Side-chain swaps in a minibinder for a Stenotrophomonas response regulator

The target is a response regulator from Stenotrophomonas, possibly a single domain of it.

Target sequence: MTSIRVLLVGERNMERLAMESRLSIDARVSVEVVSDACSAAMLVEWRHYSLLVVNVAGLGRSLVDLINTISEHSRESRIAFFGGRSTAKVKAADLIAQERGLALLKVPGLDQPEDGGREYRRFVGERVCGVLAGSVQEAGQEPPTLAQPSLPA

Starting binder sequence: RRRRRRRRRRRRRRRRRRGALAVLFSLLMRIIPLLRAEEDDEEEFVSDIKPFLRAIRQSGLGREVRRALLYALIDLLD

Predicted structure:
């Protein structure tokens, strides 16, 4: 079955649990969860994630190192930052990632789930469609007889 | 024989690097007082961070120095 992979990075707490739940609403999404930047960096080198959702809280300088690793190994991934005690750290992370060529994505907020929910759902739909198109392209040729023909637009 | 040209190239490179670091340090030092303000100032915060990040990108500095400057920014935000 067609699915996209999302990596959620952050210390185990209520905020992470809520974010995991919101990201997992779409059955086409496989959410993997790690508690620290080192684990996330290792996974990014071995697996492709369509989206990385990163809690900036507790990630001092390792935040910079993680962004660098993602930009070197997962340039096609979208990234979302959340958390922290103020918006300043999230905004700085956004800007640093953009400087490295990464595209941002808004994800459902804890206070206002609809704030990012529409954008996230659109992204999932687009990436599921892109995975189907990419599978045909990587197979080298092209009558997509193996593609799932009945997925509704 | 070509040693004078090599010395000139090295001196120009070193002078450019010192100038870039001085600009980056000045930009970083301007950010510190803004971090203490609890104002609704997203535009002001972005307007202070973007020049710093742009200067790092345009500096010609090595990868390790650029990373250290980003560490300093993050340290200030914590």

All structures and binding outcomes here are computational estimates, and none has been measured.

Is it worth swapping L to R at position 53 of the starting binder?

Result: Probably not; binding is predicted to fall sharply. L53, in the binder's second helix, rests against target L95, I96 and E99. With arginine, no reliable complex emerges. A charged group likely suits this largely hydrophobic patch poorly, even with E99 nearby.

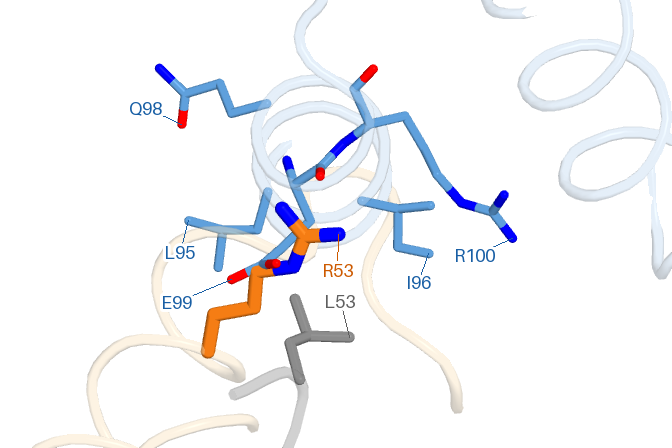
L to R at position 53, overlaid on the earlier pose near target L95, I96 and E99, with the old side chain gray, the new orange and target residues blue. Dashes in these pictures mark polar contacts in a single prediction; some don't hold up in repeat predictions, and the text doesn't count them.

Is binding better after R to A at position 9, I to V at 49 and A to V at 55?

Result: Better, by prediction, and this candidate becomes the running best. Positions 9 and 55 make no lasting target contact before or after. The smaller V49 keeps isoleucine's contact with target L95, and binder I74 now reaches target I96. The helices may settle more snugly, but no single swap can be credited.

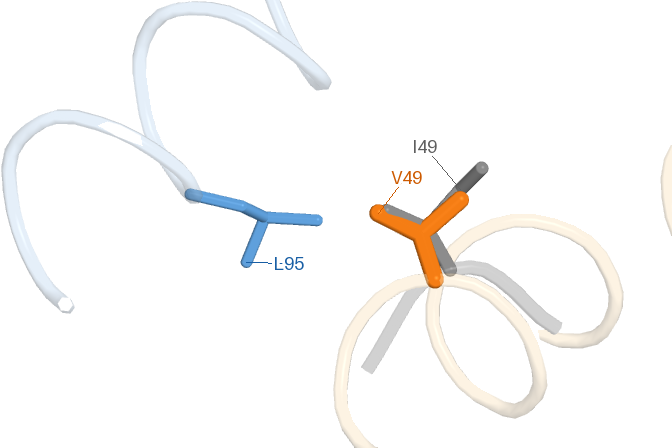
I to V at position 49, beside target L95.

Would L to V at position 77 be considered an affinity-maturing change?

Result: Yes, predicted affinity rises, and the swap is kept. In the third helix, valine retains leucine's contacts with target A88 and K89 and adds A92. Binder L73 also meets target I96. The shorter side chain probably lets this helix sit closer.

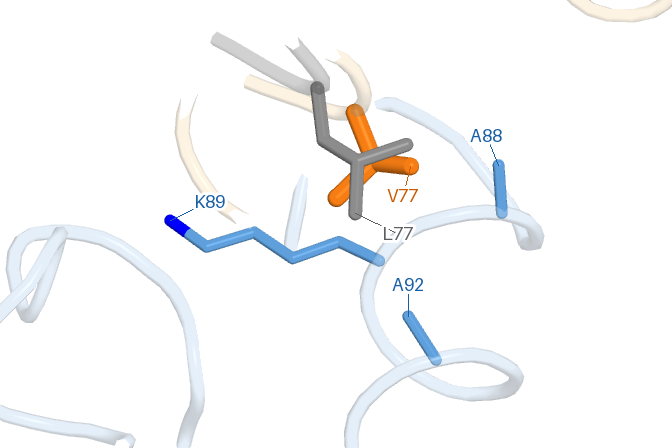
L to V at position 77, with target A88, K89 and A92.

Are F to L at position 45, R to K at 57 and D to G at 78 worth making?

Result: Probably not; a large loss of binding is predicted. Binder F45 covers target K91 and A92, whereas leucine reaches only K91. R57's salt bridge to target E99 gives way to a glancing lysine contact. G78 gains a backbone hydrogen bond to target K89, and binder L35 meets A88 and K91, but binder E42 loses K91 and V46 loses L95. Even conservative swaps seem able to loosen the second helix, though the blame cannot be divided.

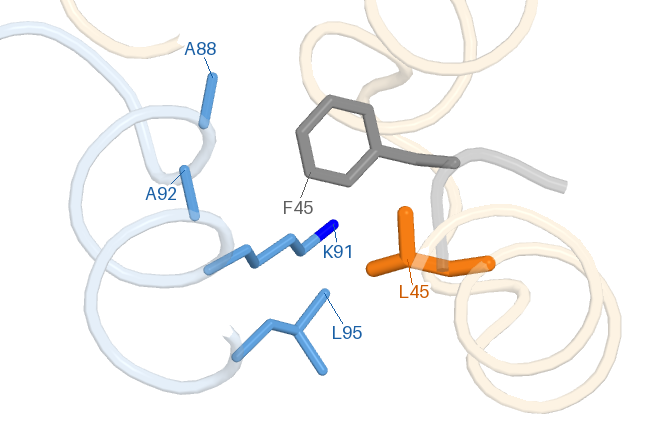
F to L at position 45, near target A88, K91, A92 and L95.

Does binding improve with V to D at position 23, L to V at 35 and D to S at 78?

Result: No, it is predicted to stay about level, so the running best stands. Position 23 remains off the interface, and 35 loses a faint touch on target A88. S78 hydrogen bonds to target K89, which aspartate only grazes, while binder V77 loses target A92. These small changes may cancel.

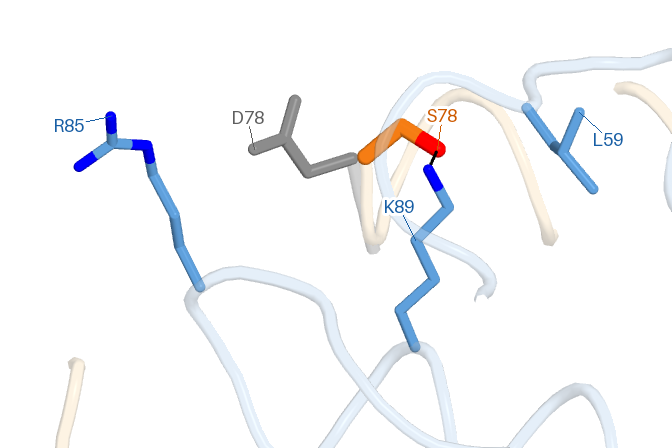
D to S at position 78, near target R85 and K89.

Do R to L at position 57, I to L at 74 and V to L at 77 mature affinity?

Result: No, predicted affinity erodes badly, and no trustworthy pose remains. Leucine cannot form R57's salt bridge with target E99. It also reshapes I74, which fits against target G60, V64 and I96, and undoes the helpful valine at 77. Both charge and shape may contribute.

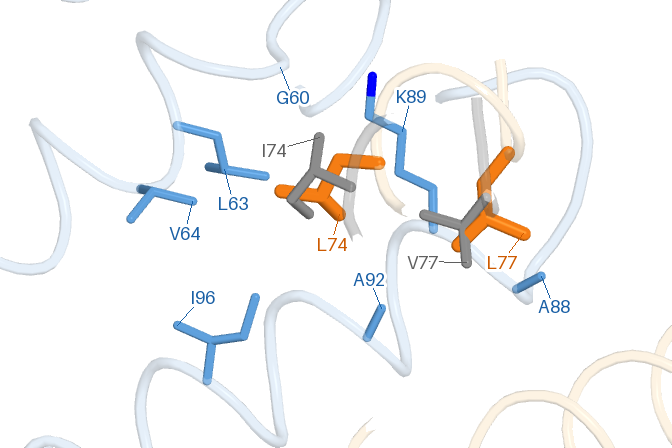
I to L at position 74 and V to L at 77, near target G60, V64, A88, A92 and I96.

Would Y to Q at position 71, L to I at 73 and D to A at 75 pay off?

Result: Probably not; predicted binding drops steeply, with no dependable docking. Binder Y71 lies against target R61 and V64 and hydrogen bonds to D65, while L73 touches I96 and D75 pairs with R61. Losing both the ring and the negative charge plausibly weakens the hold around R61.

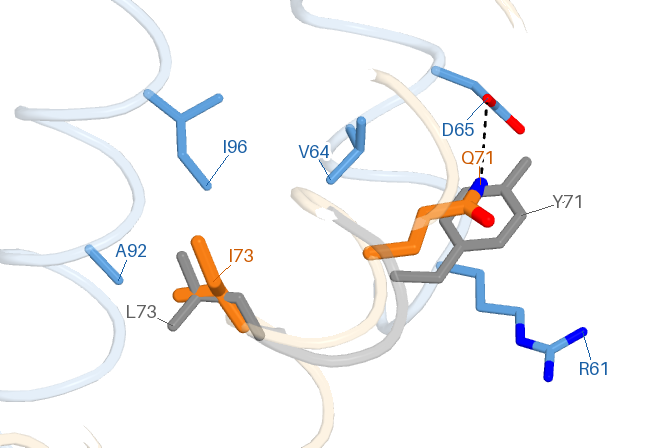
Y to Q at position 71 and L to I at 73, near target R61, V64, D65 and I96.

Is binding better after L to N at position 53, or not?

Result: Not better; it is predicted to be much worse. Asparagine only brushes target L95 and E99 and misses I96. The binder shifts, bringing its L35 against target A88, K91 and A92, while its E42 loses K91 and F45 loses A92. Since neutral asparagine fares badly, as arginine does, this position probably needs hydrophobic surface.

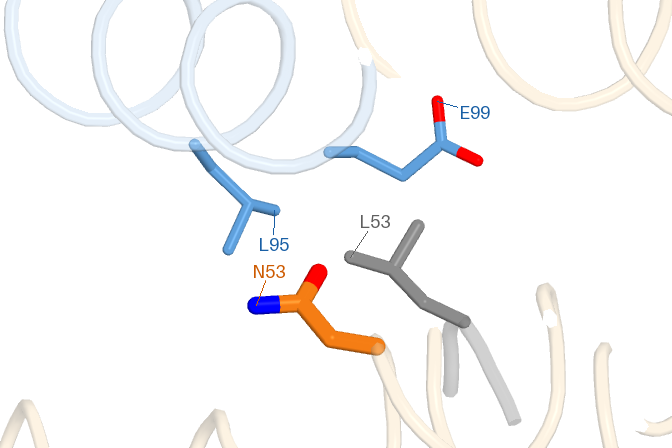
L to N at position 53, near target L95 and E99, with the old binder overlaid on the new pose.

Do L to K at position 53, R to H at 54 and D to S at 75 count as affinity maturation?

Result: No, computed affinity falls heavily, and the binder cannot be placed with confidence. Binder R54 only skims target E99, but serine removes D75's charge pairing with target R61, and lysine brings charge to the L95 and I96 patch. The latter fits the earlier losses at 53, without being isolated here.

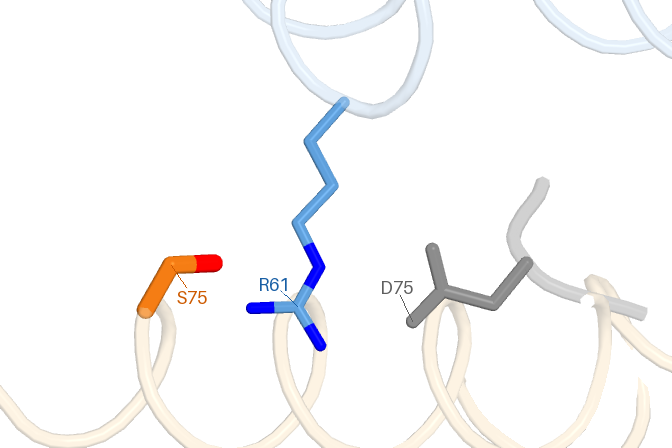
D to S at position 75, overlaid on the earlier pose beside target R61.

Is it worth trying F to M at position 45, R to D at 57 and Y to L at 71?

Result: Probably not; binding is expected to suffer greatly, and no credible complex forms. The binder gives up the rings that meet target K91 and A92 at one site and R61, V64 and D65 at the other. Aspartate at 57 may also repel target E99, which arginine attracts.

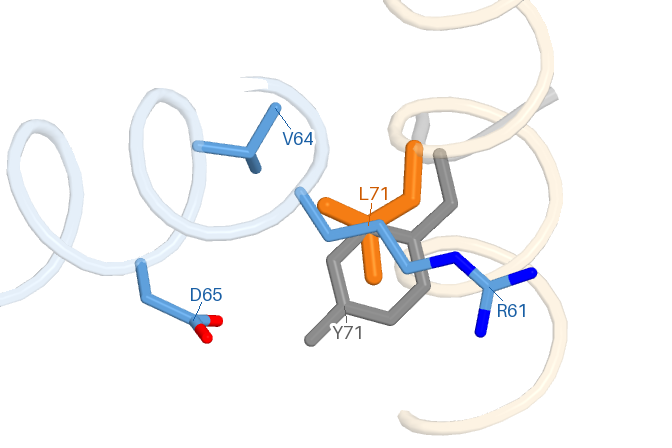
Y to L at position 71, near target R61, V64 and D65.

Does L to I at position 76 make binding better?

Result: Not better; the prediction is essentially unchanged, and leucine stays. Although its neighbors in the third helix touch the target, position 76 makes no steady contact with either side chain, which likely explains the tolerance.

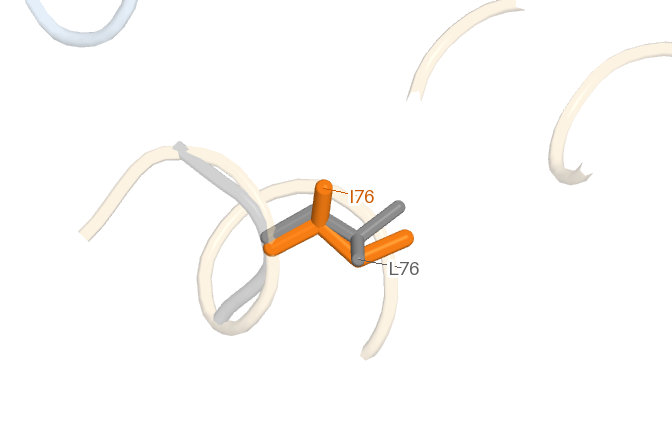
L to I at position 76, with no target residue close enough to draw.

Would R to A at position 3, L to V at 35 and D to F at 40 mature affinity?

Result: Yes, modelled affinity improves, and all three swaps enter the running best. Position 3 stays clear of the target, and 35 gives up its slight contact with target A88. In the binder's loop, D40 hardly reaches target T87, whereas phenylalanine lies against T87 and A88. Covering these small residues with a ring is the likeliest benefit, though it is not tested alone.

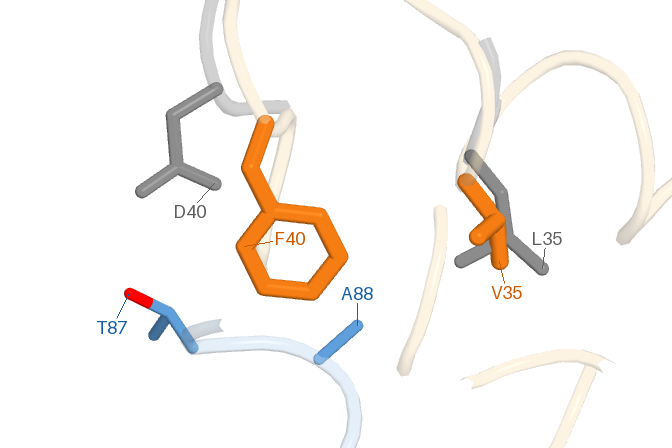
D to F at position 40 and L to V at 35, near target T87 and A88.

Are L to A at position 24, I to R at 32 and K to R at 50 worthwhile?

Result: Not for binding; little change is expected, and they are not kept. Positions 24 and 32 lie off the interface. R50 leans on target L95 as lysine does, probably because both offer a long hydrocarbon stem.

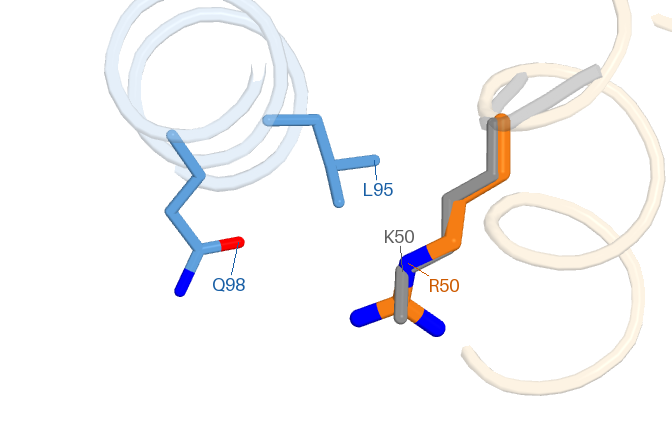
K to R at position 50, near target L95 and Q98.

Is binding better after L to R at position 21, I to R at 32 and R to D at 63?

Result: Not better; it is predicted to be about the same, so the running best holds. None of these positions steadily touches the target before or after, which may be why even a charge reversal passes. Binder V35 picks up target A88 without evident benefit.

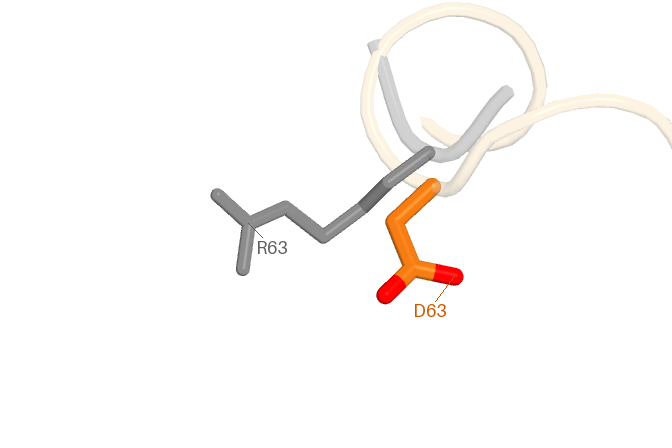
R to D at position 63, with no target residue close enough to draw.

Is D to S at position 78, on its own, an affinity-maturing change?

Result: No, predicted affinity stays roughly flat, and aspartate remains. In the running best, D78 forms a salt bridge with target K89, and serine substitutes a hydrogen bond. Either polar partner appears adequate.

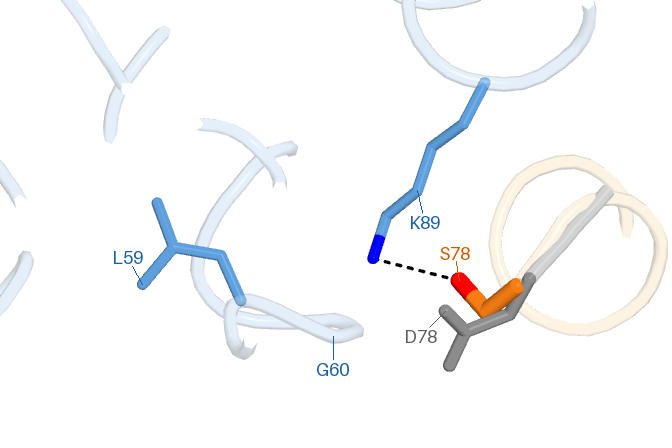
D to S at position 78, near target G60 and K89.

Is there anything to gain from E to Q at position 42, L to A at 70 and D to I at 75?

Result: Probably not; predicted binding collapses, leaving no convincing pose. The swaps remove the charges that pair binder E42 with target K91 and D75 with R61, and shorten the side chain that meets target V64. Any of these could matter.

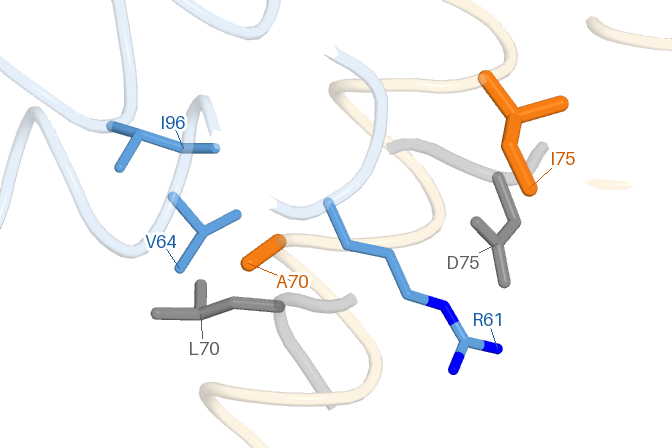
L to A at position 70 and D to I at 75, overlaid on the earlier pose near target R61, V64 and I96.

The best design overall carries R to A at position 3, R to A at 9, L to V at 35, D to F at 40, I to V at 49, A to V at 55 and L to V at 77. It is predicted to bind far better than the starting binder, with a confidently modelled interface.

Final binder sequence: RRARRRRRARRRRRRRRRGALAVLFSLLMRIIPLVRAEEFDEEEFVSDVKPFLRVIRQSGLGREVRRALLYALIDLVD

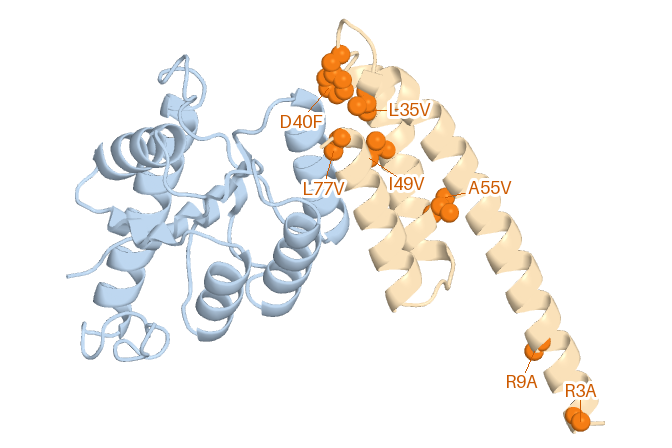
The whole final complex, with the target pale blue, the binder pale orange and side chains that differ from the start as orange spheres.

The predictions favor a hydrophobic center from the binder's second and third helices. L53, V46, V49 and L73 cover the patch around target L95 and I96, while L70 and I74 meet V64. Single swaps give the firmest lessons: leucine at 53 does far better than arginine or asparagine, and compact valine beats leucine at 77, facing target A88, K89 and A92.

Around this center, the predictions favor binder rings at 40, 45 and 71, against target T87 and A88, K91 and A92, and R61 through D65 respectively. They also favor complementary charges: binder E42 with target K91, R57 with E99 and D75 with R61. These preferences are less certain because they come from combined swaps. Position 50 accepts lysine or arginine, and 78 aspartate or serine. The changes to avoid are polar side chains at 53 and combinations that strip away the rings or those charge pairs.